# Mutating an antibody against an SRCR domain

The target is an SRCR domain-containing protein from Deuterostomia.

Target sequence: MHRLKKVRLVNGVQPGEGRLEIYHAGQWGTICDDGWDVNDVSVACRQLGYRNGGTPSVSSGFGFGSGTIWLDNVDCVGTETRIEHCPSQAWGDHNCGHDEDAGVYCYVPFD

Starting antibody Fv, with each chain numbered sequentially: VH: QVQLQQSGAELVKPGASVKISCKASGYTTPGLKINWVKQRPGKGLEWIGQIGMNIGFTNYNGKFKGKATLTADKSSSTAYMQFSSLTSEDSAVYFCARPRPGSGNPFAYWGQGTTLTVSS VL: DIQMTQTTSSLSASLGDRVSISCRASQDSKKSFNWYQQKPDGTVKLLIHYGKKLASGVPSRFSGSGFGTDYSLTITNLEQEDIATYFCQQKHKRIHTFGAGTKLEIK

Predicted starting complex, target first:
Amino acid sequence: MHRLKKVRLVNGVQPGEGRLEIYHAGQWGTICDDGWDVNDVSVACRQLGYRNGGTPSVSSGFGFGSGTIWLDNVDCVGTETRIEHCPSQAWGDHNCGHDEDAGVYCYVPFD
Amino acid sequence: QVQLQQSGAELVKPGASVKISCKASGYTTPGLKINWVKQRPGKGLEWIGQIGMNIGFTNYNGKFKGKATLTADKSSSTAYMQFSSLTSEDSAVYFCARPRPGSGNPFAYWGQGTTLTVSS
Amino acid sequence: DIQMTQTTSSLSASLGDRVSISCRASQDSKKSFNWYQQKPDGTVKLLIHYGKKLASGVPSRFSGSGFGTDYSLTITNLEQEDIATYFCQQKHKRIHTFGAGTKLEIK
């Protein structure tokens, strides 16, 4: 059996956009926008089911999250299948606030 | 193309207030933050604070709380920094800076600088 | 508060040389470590971000290295246009701190 995706979009106006949240240790949490770039977004969008990539949202453009900031300095090369497989700081290890929450604008259509 | 255009040089007296502007053009996004940096003559750079252009949230270096007030007008894409109770220690060049579109690094692009001279 | 130490305040080198500029932070940067160039006319630009990533339009003769608290900017094949002051900077707990700068002169 395979686990479904552990990511979701919050506060998007339309499908394929929003603050990116990730599920870990029983909680949804956010990703800090430090180093957040198109390579990371390509991986995240693909994990969400949007295989054409997208563009980054930074500085909480989709509103402030709450609770735990799970990932910081995510440094995908772009070929990874899941955002949690990219190099980053350890879970919960960050220097951020929720005014720095990362998001995506994934290119549609959904594949 | 990304540009930050700052207001012109200011010559003011001690105890006065001054407001410096930074107009962003080119690629603007809902998450754009404008950062402000101080440089005294022959000295290094000091971060003053940042402001989000969309909702106006601020984050200050504690050294500048109560000295500087950051505001923004999103309709004109212009950030402002106001000083109060100026002293000669406030004489400096002040820069604004912003990230690249879609990047979190806050100092990717810099304005030209605004020289403030506080003189009797 | 974070301290950023650039122990060399100025250095002189010849055209074509390789130089390295060191910066030490009082706290682990968690890869939020950056380098900037300020030309003599006062203009500032980003050179290296997140320790090692070249900014757009920066020549490949610039490189960044280091981890934790100790970082270096390396310039190879020095050119006349590299006359500038170089600043390190990091983010720690949402605060940005710059080093005092290292002035590079070409002799």

Every structure here, and every gain, loss or tie in binding, is computed rather than measured.

## Candidate 1

Heavy-chain Phe57Tyr adds a hydroxyl to a ring resting against target Phe64 and Asp99, while light-chain Ser29Tyr enlarges a residue grazing target Asn95. Predicted binding is weaker, so the starting design remains the parent. No reliable pose emerges to explain why.

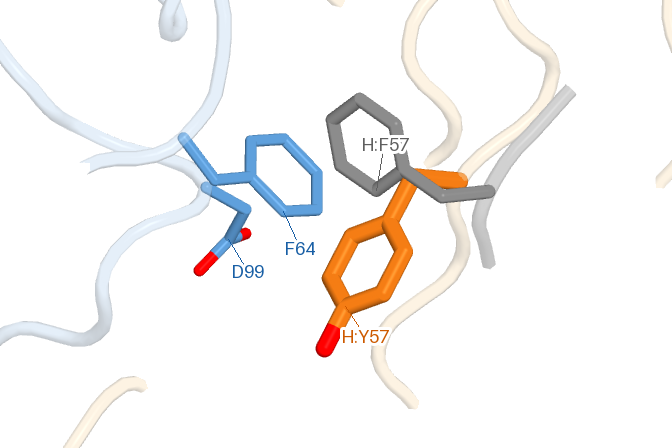
Heavy-chain Phe57Tyr near target Phe64 and Asp99, with the old side chain gray, the new one orange and the target's residues blue. Only one of the repeated predictions is pictured each time, with dashes for its possible hydrogen bonds; the text goes by what most predictions agree on, which may be fewer bonds.

## Candidate 2

Light-chain Lys30Ser and Arg94Glu remove salt bridges to target Asp93 and Asp99, respectively. Predicted binding is far weaker. The pose is uncertain, but losing two positive charges and adding a negative one probably suits this acidic surface poorly.

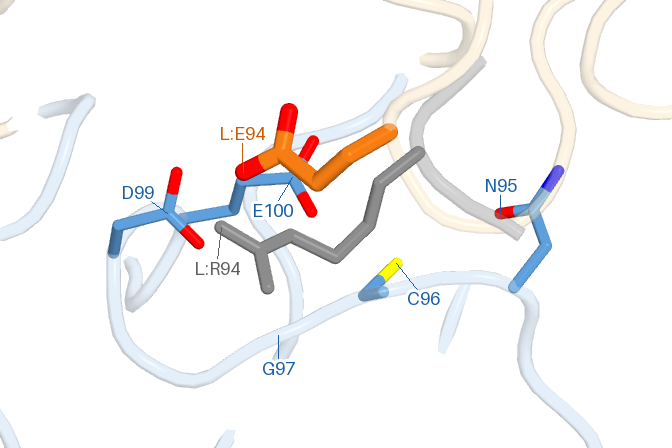
Light-chain Arg94Glu, overlaid on the parent's pose, near target Asn95 and Asp99.

## Candidate 3

Heavy-chain Gly104Asn adds a side chain where glycine skims target Asp33, Trp36 and Val58. Light-chain Lys93Arg changes a residue brushing target Asn95.

Predicted binding is stronger, and this becomes the parent. Asn104 hydrogen-bonds to the backbone and side chain of target Asp33 and packs against Val58, probably contributing more than the still peripheral Arg93. Elsewhere, heavy-chain Asn59 gains a hydrogen bond to target Asp99, while light-chain Tyr50 loses one to target Gly35.

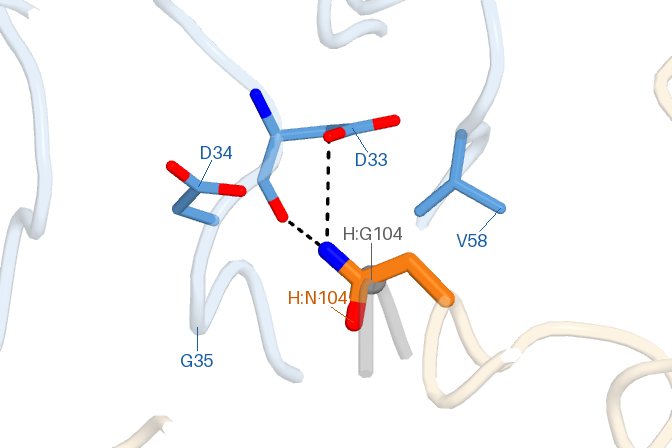
Heavy-chain Gly104Asn near target Asp33 and Val58.

## Candidate 4

Heavy-chain Pro30Ile replaces a proline just reaching target Gly61, and heavy-chain Ile55Val shortens a side chain lying against target Phe64. The pair makes predicted binding much weaker. With no dependable pose, reduced hydrophobic contact and a loosened loop are only guesses.

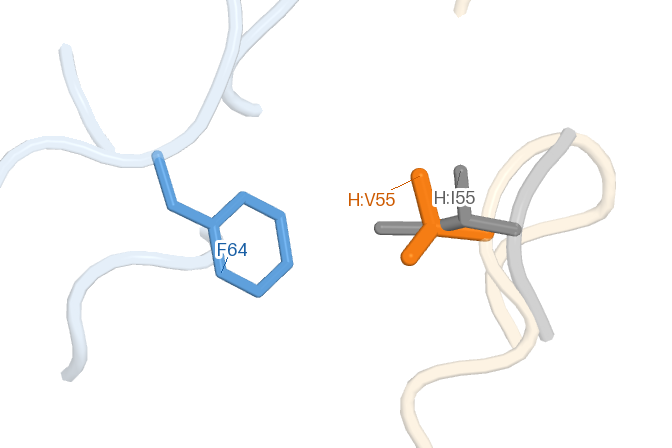
Heavy-chain Ile55Val, overlaid on the parent's pose, beside target Phe64.

## Candidate 5

Heavy-chain Lys33Arg alters a salt-bridge partner of target Asp99, and heavy-chain Phe57Ile removes the ring against target Phe64 and Asp99. Far weaker binding is predicted, without a trustworthy pose. Since the charge is preserved, side-chain shape may be the problem at either position.

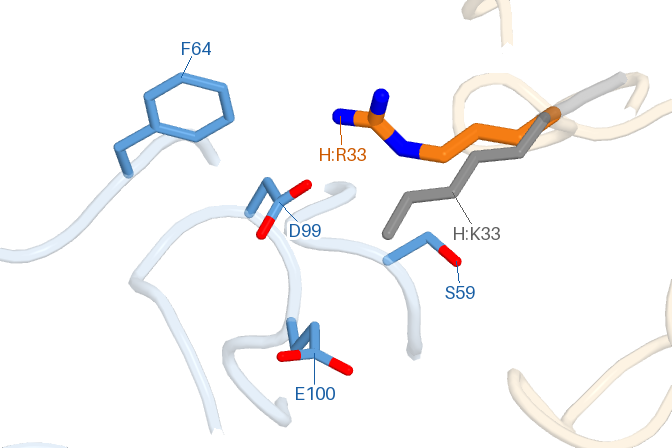
Heavy-chain Lys33Arg near target Ser59 and Asp99.

## Candidate 6

Heavy-chain Ser103Asn changes a residue grazing target Val58, while heavy-chain Asn104Asp replaces the amide bonded to target Asp33. Predicted binding becomes much weaker. The pose is unresolved, but aspartate lacks the amide's hydrogen-bond donor and would likely repel target Asp33.

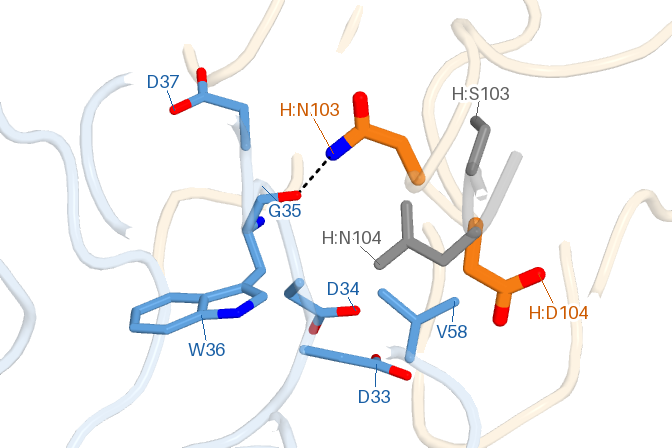
Heavy-chain Ser103Asn and Asn104Asp near target Asp33, Asp34 and Val58.

## Candidate 7

Heavy-chain Lys33Glu reverses the charge paired with target Asp99. Light-chain Arg93Thr shortens a residue at the edge of target His94 and Asn95. In the prediction, binding is far weaker. No firm pose is available, though repulsion from target Asp99 is plausible.

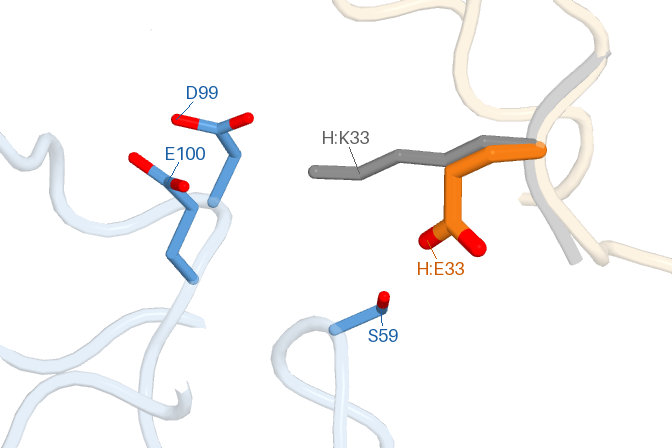
Heavy-chain Lys33Glu, overlaid on the parent's pose, near target Asp99 and Glu100.

## Candidate 8

Heavy-chain Lys33Ser removes the salt bridge to target Asp99, and light-chain Arg93Lys restores the original residue near target His94 and Asn95. Predicted binding is again much weaker, with an unreliable pose. The starting design accommodates Lys93, so suspicion falls mainly on Ser33.

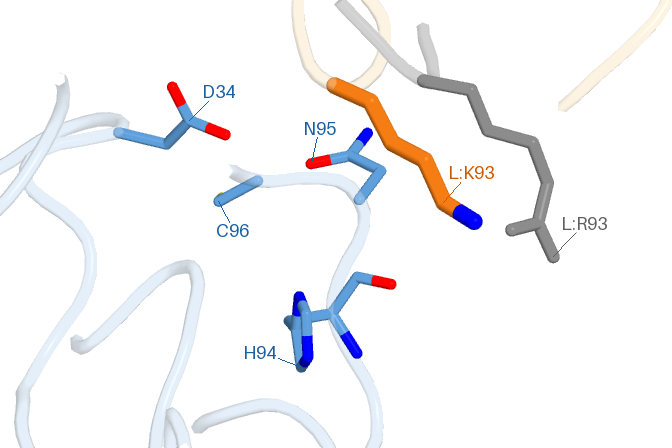
Light-chain Arg93Lys, overlaid on the parent's pose, near target His94 and Asn95.

## Candidate 9

Heavy-chain Asn59Asp changes a hydrogen-bond partner of target Asp99, and light-chain His92Asn replaces a residue skimming target Asn95. The result is far weaker predicted binding. The pose is in doubt, but placing two carboxylates together is a likely cost.

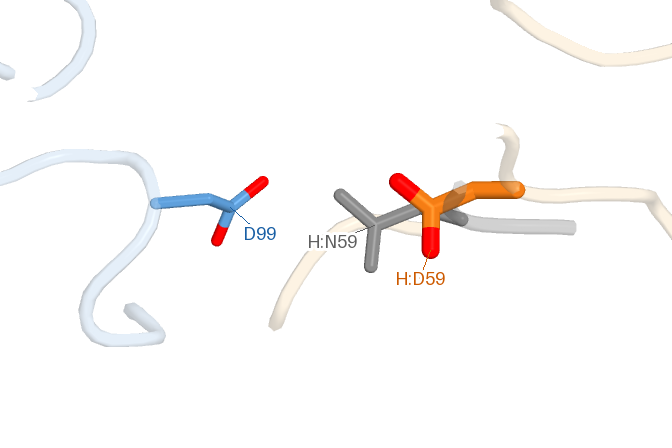
Heavy-chain Asn59Asp beside target Asp99.

## Candidate 10

Heavy-chain Ile55Trp enlarges a residue packed against target Phe64, while light-chain Arg93Tyr puts a ring where arginine brushes target His94 and Asn95.

Binding is predicted to be stronger, and both mutations carry forward. Trp55 covers target Ser60, Gly61 and Gly63, whose exposed backbone may suit a broad, flat ring. Tyr93 packs against target Asn95 and forms a backbone-to-backbone hydrogen bond with it. Either could account for the gain.

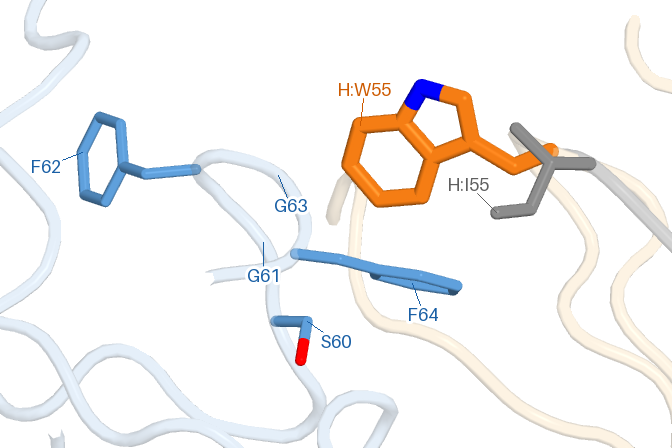
Heavy-chain Ile55Trp along target Ser60 to Phe64.

## Candidate 11

Heavy-chain Gly102Asn adds a side chain where glycine grazes target Trp36, Pro56 and Val58. Heavy-chain Asn104Ser shrinks a residue now hydrogen-bonded to target Asp33 and Asp34.

Stronger predicted binding makes this the parent. Asn102 packs against target Pro56, while Ser104 keeps the bond to target Asp33's backbone and touches Val58. Light-chain Tyr93 also settles against target His94. The added packing may outweigh the lost hydrogen bonds.

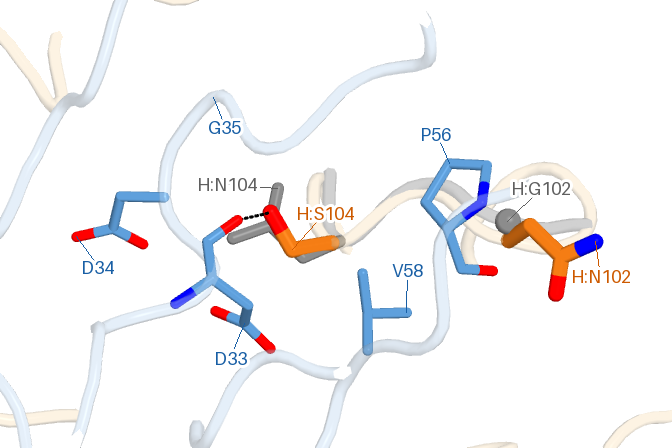
Heavy-chain Gly102Asn and Asn104Ser near target Asp33, Pro56 and Val58.

## Candidate 12

Heavy-chain Lys33Arg changes the residue contacting target Ser59 and Asp99, and light-chain Tyr93Glu removes the ring against target His94 and Asn95.

Predicted binding is far weaker. Arg33 keeps the salt bridge, but Glu93 hardly reaches the target, and heavy-chain Asn59 and light-chain Ser29 lose hydrogen bonds. Trading aromatic packing for negative charge probably hurts, although Arg33 may contribute.

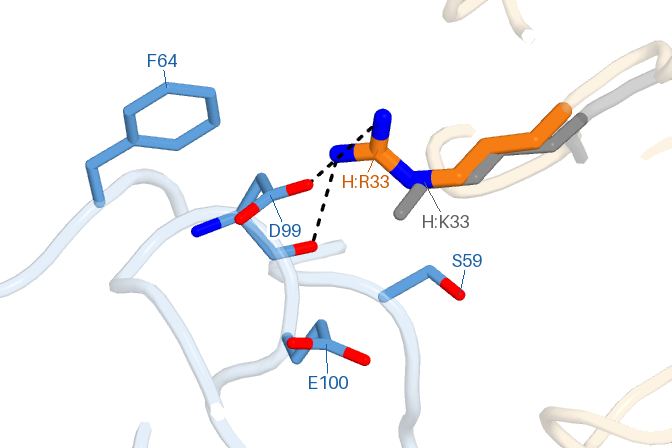
Heavy-chain Lys33Arg near target Ser59, Phe64 and Asp99.

## Candidate 13

Heavy-chain Gly52Leu adds bulk at a position with no steady target contact. Light-chain His92Gly strips a side chain grazing target Asn95.

Predicted binding comes out stronger, and both mutations are kept. Leu52 packs against target Phe64 and Asp99, while Gly92 stays marginal. Heavy-chain Lys33 loses its salt bridge and hydrogen bond to target Asp99, and light-chain Ser29 loses a backbone bond. Filling space beside target Phe64 plausibly compensates.

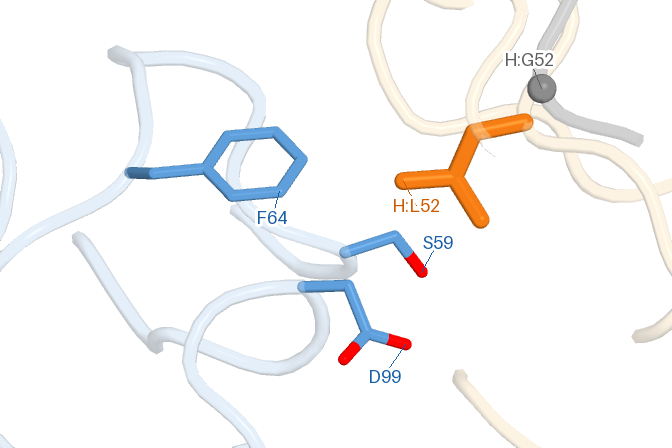
Heavy-chain Gly52Leu near target Ser59, Phe64 and Asp99.

## Candidate 14

Heavy-chain Phe57Tyr and light-chain Ser29Tyr return on this parent, where Phe57 lies against target Phe64 and Asp99, and Ser29 brushes target Asn95.

Predicted binding is about the same, so the parent stays. Tyr57 keeps the old contacts, and Tyr29 packs against target Asn95. Other changes may cancel out: heavy-chain Gln50 and light-chain Gly92 gain hydrogen bonds, while heavy-chain Asn59 and light-chain Lys30 lose them.

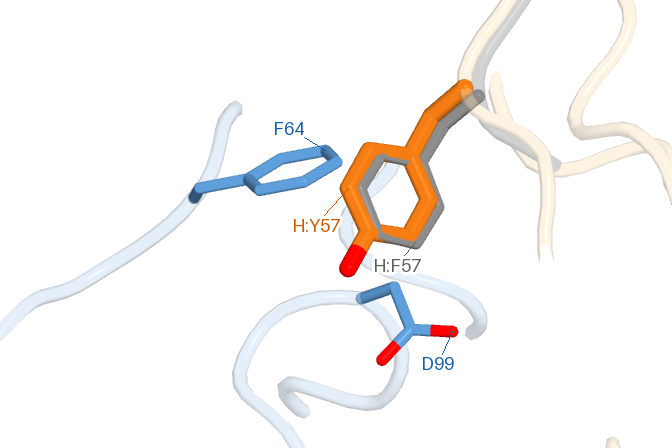
Heavy-chain Phe57Tyr beside target Phe64 and Asp99.

## Candidate 15

Heavy-chain Gly31Phe replaces a glycine whose backbone hydrogen-bonds to target Ser59. It accompanies heavy-chain Phe57Tyr, at the ring touching target Phe64 and Asp99.

Weaker binding is predicted. Tyr57 preserves its packing, but Phe31 makes no lasting contact, suggesting that bulk here disrupts the backbone's close approach.

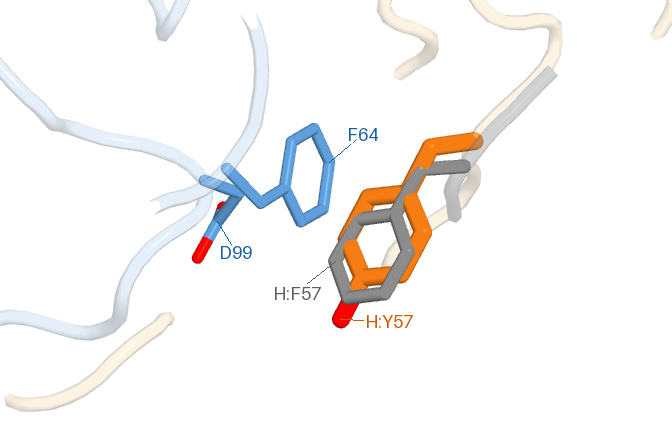
Heavy-chain Phe57Tyr next to target Phe64 and Asp99.

## Candidate 16

Heavy-chain Lys33Arg changes a residue that now only packs against target Ser59, and heavy-chain Ser103Leu enlarges one skimming target Val58.

Predicted binding is weaker. Arg33 bonds to target Ser59 and restores the Asp99 salt bridge, while Leu103 makes only glancing contact. However, heavy-chain Gly31 and Asn59 lose their hydrogen bonds to those same target residues, so arginine may be displacing useful neighbors.

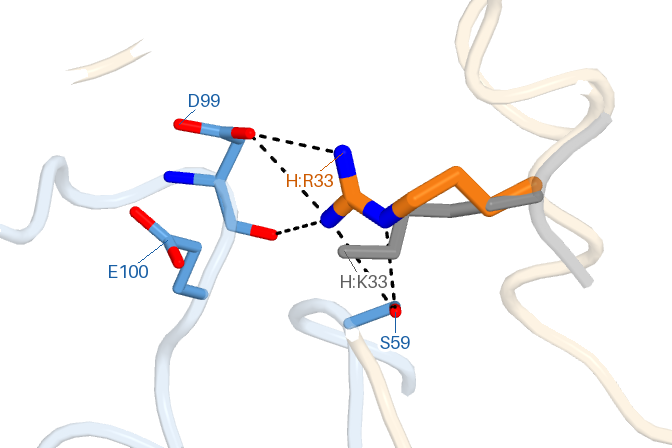
Heavy-chain Lys33Arg near target Ser59, Asp99 and Glu100.

## What this target wants

Candidate 13 is the best design, with far stronger predicted binding than the start and a confidently modelled interface. It carries heavy-chain Gly52Leu, Ile55Trp, Gly102Asn and Gly104Ser, plus light-chain His92Gly and Lys93Tyr.

Final sequence: VH: QVQLQQSGAELVKPGASVKISCKASGYTTPGLKINWVKQRPGKGLEWIGQILMNWGFTNYNGKFKGKATLTADKSSSTAYMQFSSLTSEDSAVYFCARPRPNSSNPFAYWGQGTTLTVSS VL: DIQMTQTTSSLSASLGDRVSISCRASQDSKKSFNWYQQKPDGTVKLLIHYGKKLASGVPSRFSGSGFGTDYSLTITNLEQEDIATYFCQQKGYRIHTFGAGTKLEIK

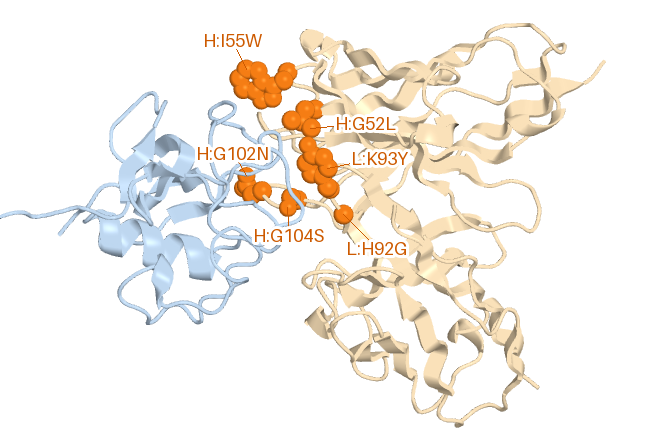
The final complex, with the target pale blue, the antibody pale orange and side chains that differ from the start as orange spheres.

The predictions favor hydrophobic and aromatic side chains around target Ser60 to Phe64, supplied by heavy-chain Leu52, Trp55 and Phe57. Light-chain Tyr93 provides another ring against target Asn95.

The acidic patches appear to want positive partners: light-chain Lys30 for target Asp93, Lys53 for Asp75, Lys91 for Asp34 and Glu100, and Arg94 for Asp99. Compact, neutral polar residues also fit, with heavy-chain Asn59 at target Asp99, Asn102 at Pro56 and Ser104 at Asp33.

Because mutations come in pairs, individual effects remain inferences. Still, the predictions favor keeping heavy-chain Gly31 and Lys33 beside target Ser59: every candidate replacing either fares worse, even with arginine at position 33. Above all, they argue against new acidic residues at this interface, since every candidate adding one has far weaker predicted binding.